Substitutions in a minibinder against Clostridium dUTP diphosphatase

The target was dUTP diphosphatase from Clostridium.

Target sequence: MIKVKLINKNAKLPQRGREGDAGLDLYTCKTITIKSHETTAIPTGVCVELPYGMEAQIRPRSGISLNGFEDNYVRVILGTIDCNYRGEINIITYNQEDKDVTVPKGTKLAQMIINNINMESLTLVDELSKTERGLCGFGSSGTK

Starting binder sequence: MRERYRRELERLARRYGSDPRTRRQLRRIFREFARLAAAAGPQALNPDVLEVMAEELARVLPDATPDEIRAVAHAFRRLIRAMLQ

Here is the predicted structure of the unmutated complex.
Amino acid sequence: MIKVKLINKNAKLPQRGREGDAGLDLYTCKTITIKSHETTAIPTGVCVELPYGMEAQIRPRSGISLNGFEDNYVRVILGTIDCNYRGEINIITYNQEDKDVTVPKGTKLAQMIINNINMESLTLVDELSKTERGLCGFGSSGTK
Amino acid sequence: MRERYRRELERLARRYGSDPRTRRQLRRIFREFARLAAAAGPQALNPDVLEVMAEELARVLPDATPDEIRAVAHAFRRLIRAMLQ
């Protein structure tokens, strides 16, 4: 279970637009003007509690369309939320235009994808099975 | 911002900026990413964000080599992280 806290009245709960979508839509909670060729953190008003062994990635959306600009006007920079982070989720955004761009509050600017992290231990070995799955007629039992 | 960190930012701006306008722009970029890191957490200065910082630095240091731009970006990240610890 992923716990979510909204820390102001303008925050929206992240949600999938359609069943089966990999990402949860993330909305901005404050109107921000990004000066030409500057980068800023745009607040969402969302905090999450991820269980141990999970992470969240903040990623660009495909096909975003905003009043007065398109996907090629601003760049959402990928971010990682690890399981120990309890702070407000921000969308790191770079304005690649030669003019200031205003992102209104409530803009569906990014997506959040929650992933399981494989916690398997690593074992150091001298060699790897090159084609083990296909070369041995009765399985790998080699002597090192 | 603590006085020792302000002094270090001024030294970096003088080292890499040849004139007062360039030095003001370098300090602006520094403060922009410092605010970003304060708002989004220390891990926000990941390699992808540093690439964007480098793009901004290259715009204000048009004669700098890629290696020089990278040096400024890393110096800025080190100082920001020291300030936020």

All structures and all effects of sequence changes described here were predicted by computer, not measured.

The first mutant was Glu32Ala+Ala54Ile+Asp67Glu. Glu32, in the binder's second helix, lay against the target's Glu38 and Thr39 and hydrogen-bonded to the Thr39 backbone. Ala54 and Asp67, in the third and fourth helices, had no stable target contacts. Predicted affinity turned out far lower than for the starting design, and no reliable binding arrangement emerged. Losing the Glu32 contacts may have outweighed any relief of its repulsion with Glu38, although the other substitutions could also have been responsible.

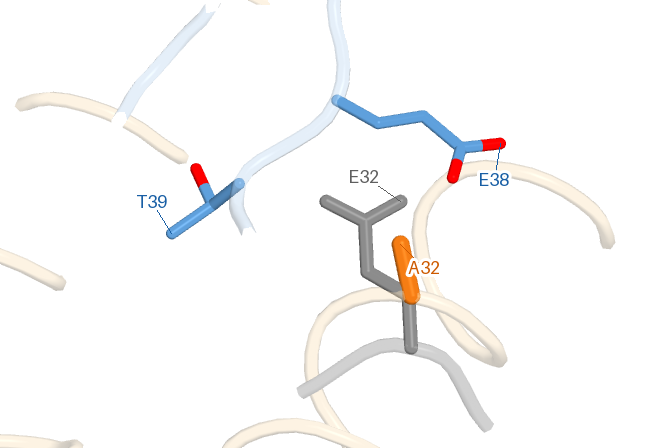
Glu32Ala beside the target's Glu38 and Thr39, with the old side chain gray, the new one orange and target residues blue. Only one of the repeated predictions is pictured each time, with dashes for its possible hydrogen bonds; the text counts only contacts that most of the models share.

Glu32Asp+Arg59Glu shortened the same glutamate and reversed a charge in the third helix, where Arg59 hydrogen-bonded to the target's His37 and formed a salt bridge with its Asp98. Introducing the pair sharply decreased predicted affinity, and the binder could not be placed with confidence. Aspartate may have been too short to reach the target's Thr39, and Glu59 would be expected to repel Asp98.

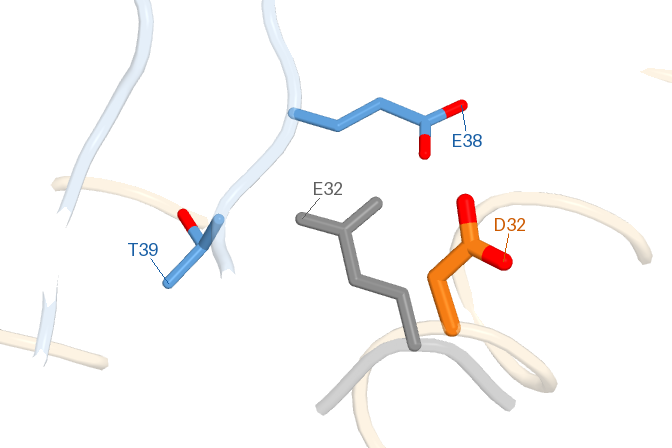
Glu32Asp beside the target's Glu38 and Thr39.

Ala40Thr enlarged a second-helix residue that rested on the target's Asn90. The modelled interaction lost strength against the starting design. Thr40 reached the target's Ile92 as well, and binder Leu36 picked up target Ala41, so the added contacts did not explain the loss. A beta-branched side chain may have fitted this helical position poorly.

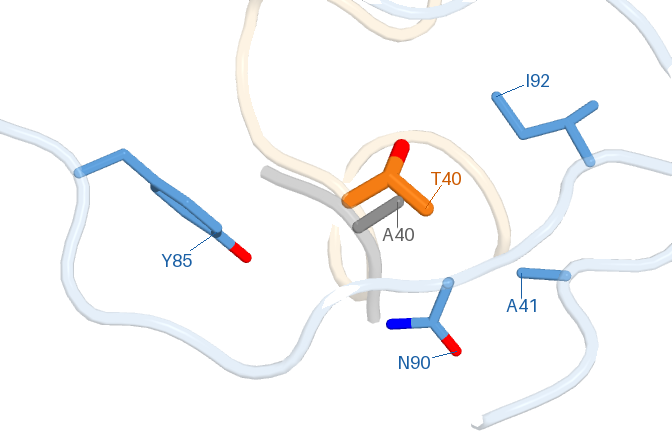
Ala40Thr with the target's Ala41, Tyr85, Asn90 and Ile92.

Arg28Gln+Glu32Asp+Ala40Thr combined two substitutions already seen with a change to Arg28, a second-helix residue that formed a salt bridge with the target's Glu38. With these introduced, binding was expected to weaken greatly. No dependable complex was predicted. Removing the positive charge while keeping an acid at position 32 plausibly left the repulsion with Glu38 unbalanced.

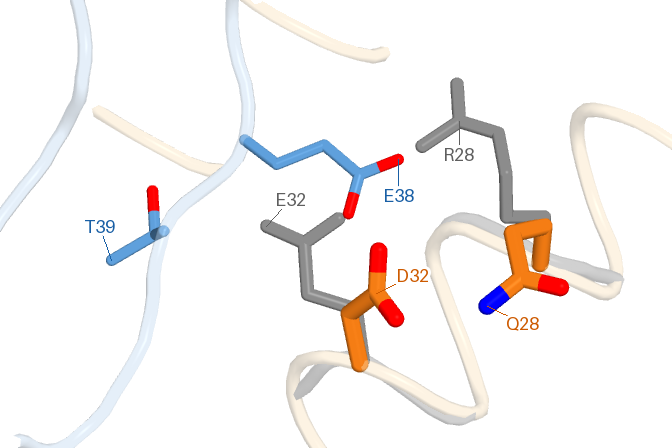
Arg28Gln and Glu32Asp, overlaid on the earlier design's pose, with the target's Glu38 and Thr39.

In Asn46Glu+Asp48Glu+Thr65Ser, the binder's loop residue Asn46 had hydrogen-bonded to the backbone of the target's Leu78. Asp48, in the third helix, had only grazed target Ile77 and Leu78, and Thr65 lay in a loop without lasting target contact. Predicted affinity came out higher, and this mutant became the current lead. Glu46 lay against the target's Gly79 and hydrogen-bonded to both the backbone and side chain of Thr80, while Glu48 rested on Leu78. Nearby, binder Pro42 gained contact with target Tyr85. The longer side chains probably reached this stretch of the target better, though no substitution was tested alone.

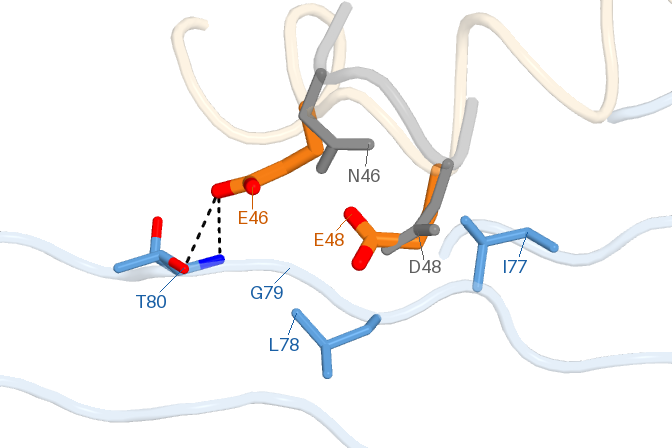
Asn46Glu and Asp48Glu along the target's Ile77, Leu78, Gly79 and Thr80.

Leu36Val+Pro42Val altered that loop proline together with Leu36, which sat in the second helix against the target's Thr39, Thr40, Ala41 and Ile92. Introducing both increased computed affinity, making this the current lead. Val36 kept all those partners except Ala41, while Val42 lost hold of Tyr85. Lost contacts offered no direct explanation, but a smaller residue at 36 may have let the helix seat more comfortably.

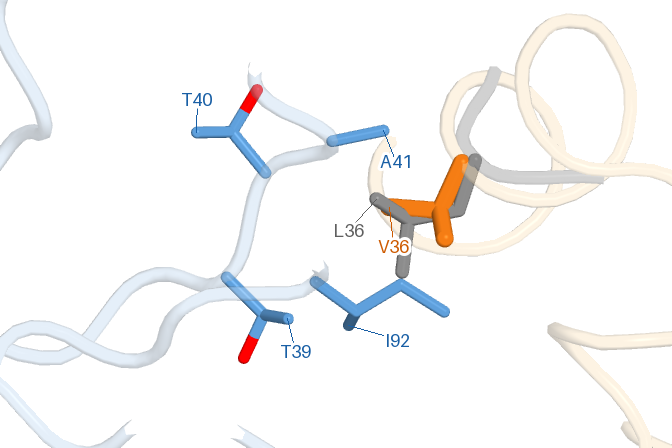
Leu36Val against the target's Thr39, Thr40, Ala41 and Ile92.

Val42Pro put proline back where valine had made no consistent target contact. The predicted interaction gained strength over the current lead, and this mutant replaced it. Pro42 again met the target's Tyr85, as proline rings often do with aromatics, and may also have stiffened the loop. The current lead now differed from the Asn46Glu+Asp48Glu+Thr65Ser mutant only by Leu36Val, which showed that substitution to be favorable in its own right.

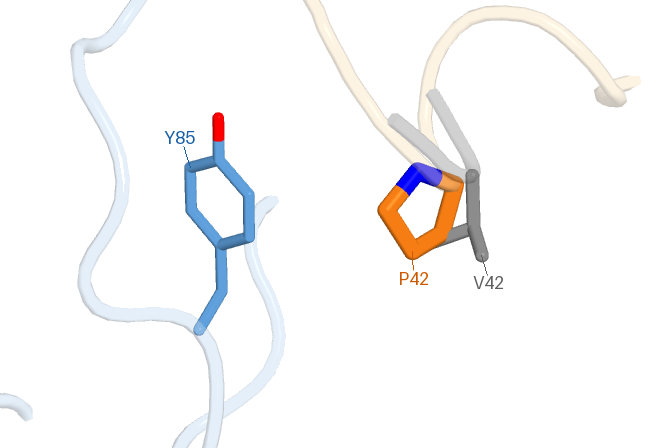
Val42Pro beside the target's Tyr85.

Ala40Arg placed a long, charged side chain where alanine now touched the target's Ile92. Binding was predicted to weaken greatly. Arg40 still met Ile92, but the binder's Gln43 lost its contacts with target Gly79 and Ile92 and its hydrogen bond to the Asn90 backbone. The extra bulk probably displaced the neighboring binder loop.

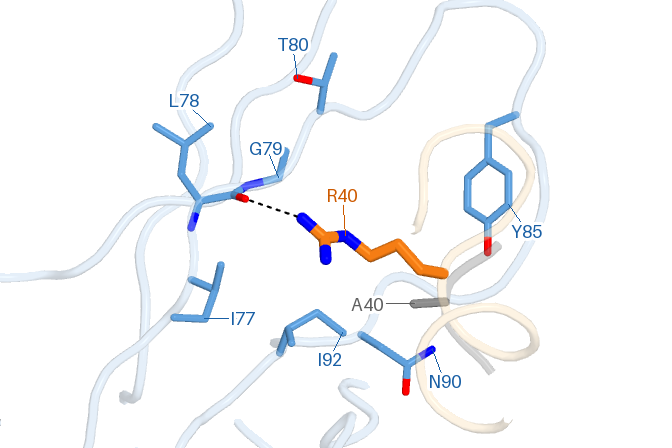
Ala40Arg among the target's Ile77 to Thr80, Tyr85, Asn90 and Ile92.

Val36Tyr replaced the valine lying on the target's Thr39, Thr40 and Ile92. Predicted affinity turned out far lower, with no trustworthy placement of the binder. Since valine had also outperformed leucine, the site likely had too little room for an aromatic ring.

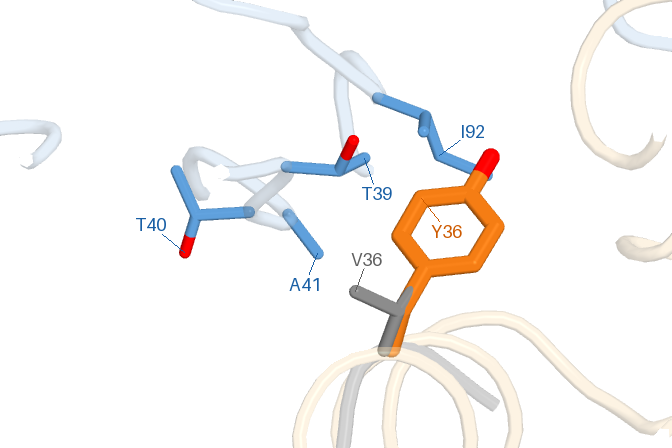
Val36Tyr, overlaid on the earlier design's pose, with the target's Thr39, Thr40, Ala41 and Ile92.

Val52Gln changed a third-helix residue nestled against the target's Ile77 and Tyr94. Introducing it sharply decreased modelled affinity. Gln52 kept both neighbors and hydrogen-bonded to target Arg75, but binder Glu56 lost its bond to the target's Thr39 backbone, and binder Gln43 left Ile92. A longer, polar side chain apparently suited this hydrophobic patch poorly, despite the new hydrogen bond.

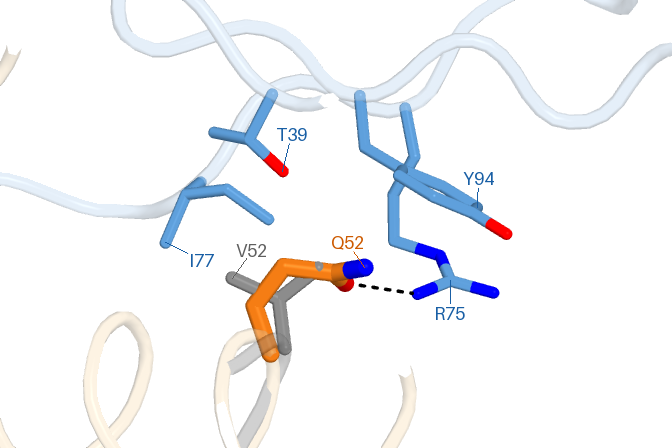
Val52Gln with the target's Thr39, Arg75, Ile77 and Tyr94.

Ala39Lys+Glu46Gln+Asp67Arg involved Ala39 in the second helix, whose backbone hydrogen-bonded to the target's Asn90, along with Glu46 at target Gly79 and Thr80 and the noncontacting Asp67. The predicted interaction roughly kept the strength of the current lead, which was retained. Lys39 preserved the backbone bond and touched target Ala41, Gln46 still bonded to the Thr80 backbone, and Arg67 stayed off the target. Unless opposing effects cancelled, position 46 did not need a negative charge.

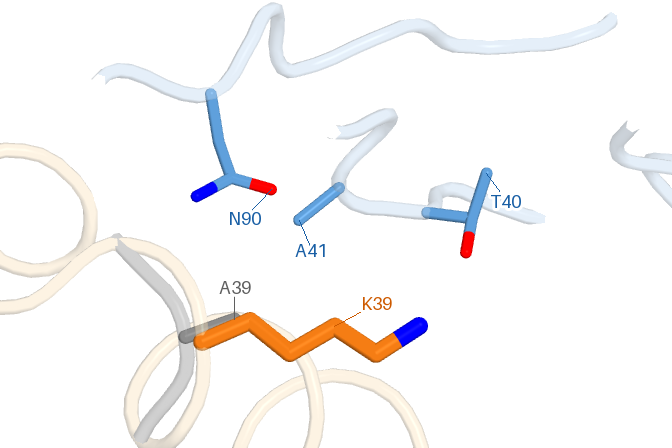
Ala39Lys with the target's Thr40, Ala41 and Asn90.

Ala39Trp+Ala44Ile enlarged the same helix position and a loop alanine that only brushed the target's Ile92. With both introduced, binding was expected to weaken greatly. Trp39 kept the backbone bond, and Ile44 found no stable partner. Binder Gln43 lost its bond to target Asn90, Glu46 its packing on Thr80, and Glu48 its contact with Leu78. Either bulky residue might have shifted the binder loop.

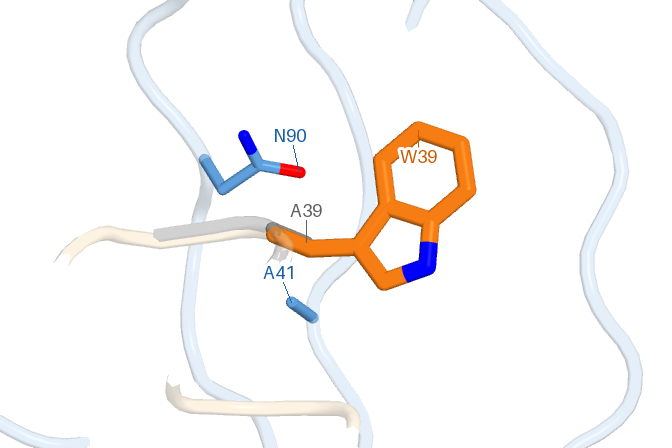
Ala39Trp with the target's Ala41 and Asn90.

Glu32Gln+Gln43Ser+Ala44Phe removed the charge beside the target's Glu38, shortened the loop residue contacting target Gly79, Asn90 and Ile92, and enlarged Ala44. Computed affinity was lower. Gln32 retained the glutamate's packing and hydrogen bond, and Phe44 hardly touched Ile92. Ser43 gave up Asn90 and Ile92 and bonded to the target's Thr80 backbone, which binder Glu46 released. This pointed to the loop substitutions as the likelier cause.

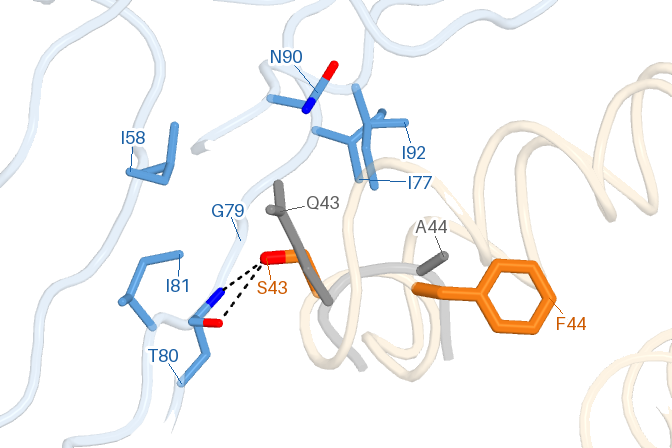
Gln43Ser and Ala44Phe with the target's Ile58, Ile77, Gly79, Thr80, Ile81, Asn90 and Ile92.

Glu32Ser+Ala34Phe+Glu46Ser shortened the glutamates that bonded to the target's Thr39 and Thr80, and changed a second-helix alanine with no regular target contact. Introducing these decreased predicted affinity. Ser32 touched only target Glu38, Ser46 bonded to the Leu78 backbone as the original asparagine had, and Phe34 found no partner. Serine was probably too short to reach either threonine.

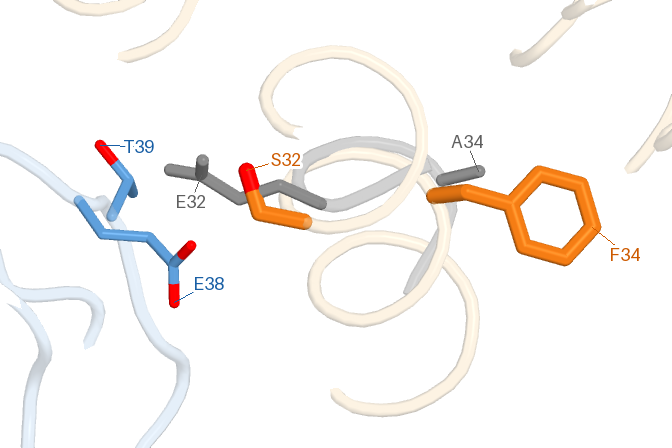
Glu32Ser and Ala34Phe with the target's Glu38 and Thr39.

Phe33Ile+Glu56Leu changed residues in the second and third helices that converged on the target's Thr39. Phe33 rested on it, while Glu56 hydrogen-bonded to its backbone and side chain and touched target Glu38 and Tyr94. The modelled interaction lost much of its strength against the current lead. Ile33 scarcely reached Thr39, and Leu56 kept only Tyr94. Binder Glu32 gained a hydrogen bond to Thr39, but this apparently could not replace the lost bonds and packing.

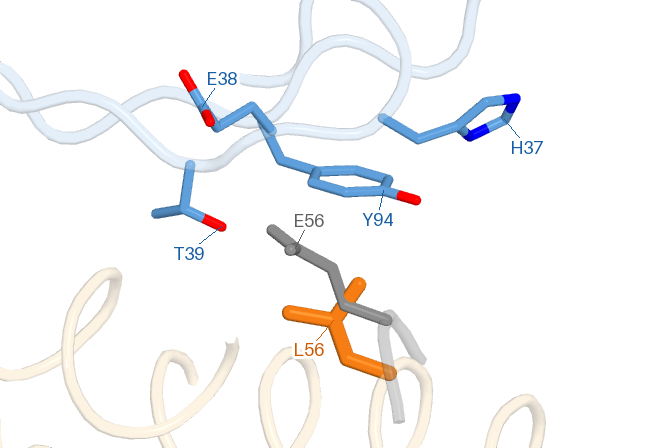
Glu56Leu with the target's His37, Glu38, Thr39 and Tyr94.

Ala40Val+Glu55Ser altered the alanine on the target's Ile92 and a third-helix glutamate that formed a salt bridge with target Arg75. Binding was predicted to weaken. Ser55 lost the salt bridge and merely skimmed target Tyr94. Val40 touched the target's Asn90 and Ile92, but binder Ala39 and Gln43 lost their bonds to Asn90, and Pro42 left Tyr85. Crowding at position 40, the missing salt bridge or both could have been responsible.

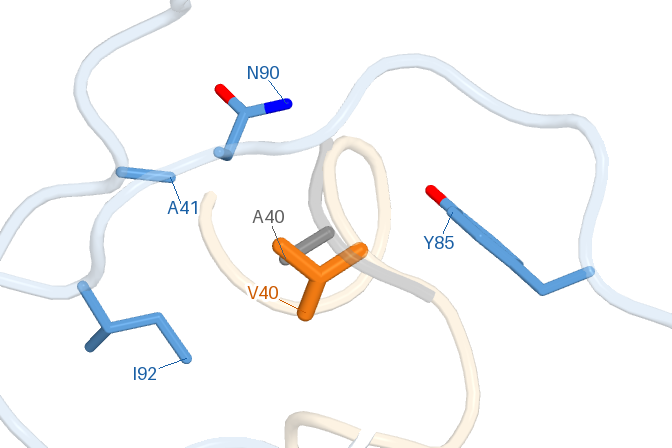
Ala40Val with the target's Ala41, Tyr85, Asn90 and Ile92.

The best design overall carried Leu36Val+Asn46Glu+Asp48Glu+Thr65Ser. It had a confidently modelled interface and was predicted to bind far better than the starting design.

Final binder sequence: MRERYRRELERLARRYGSDPRTRRQLRRIFREFARVAAAAGPQALEPEVLEVMAEELARVLPDASPDEIRAVAHAFRRLIRAMLQ

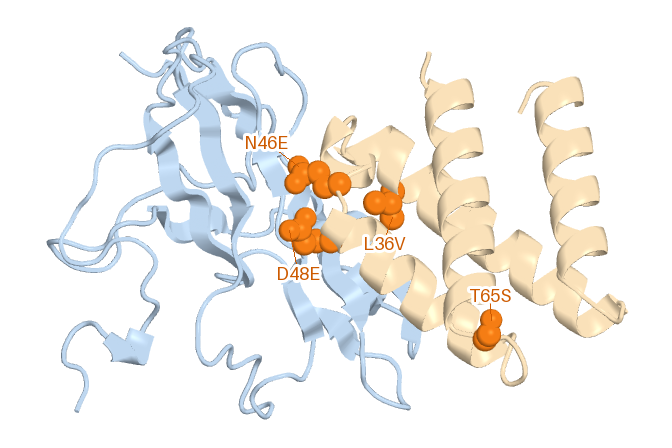
The final complex, with the target pale blue, the binder pale orange and side chains that differ from the start as orange spheres.

Against this target, the predictions favored compact hydrophobic residues in the binder: valine at 36 and alanine at 40 over the target's Ile92, and valine at 52 against its Ile77 and Tyr94. In and beside the binder loop, they favored Pro42 on target Tyr85 and side chains long enough to span the gap, with Gln43 reaching Asn90, glutamate or perhaps glutamine at 46 reaching Thr80, and Glu48 reaching Leu78. They also favored keeping binder Glu32, Phe33 and Glu56 around the target's Thr39, and binder Arg28, Glu55 and Arg59 opposite target Glu38, Arg75 and His37, although these were only changed in combinations. The changes to avoid, by these predictions, were extra bulk at 36 or 40 and probably 44, a long polar residue at 52, and shortening the side chains that hydrogen-bonded to the target's backbone.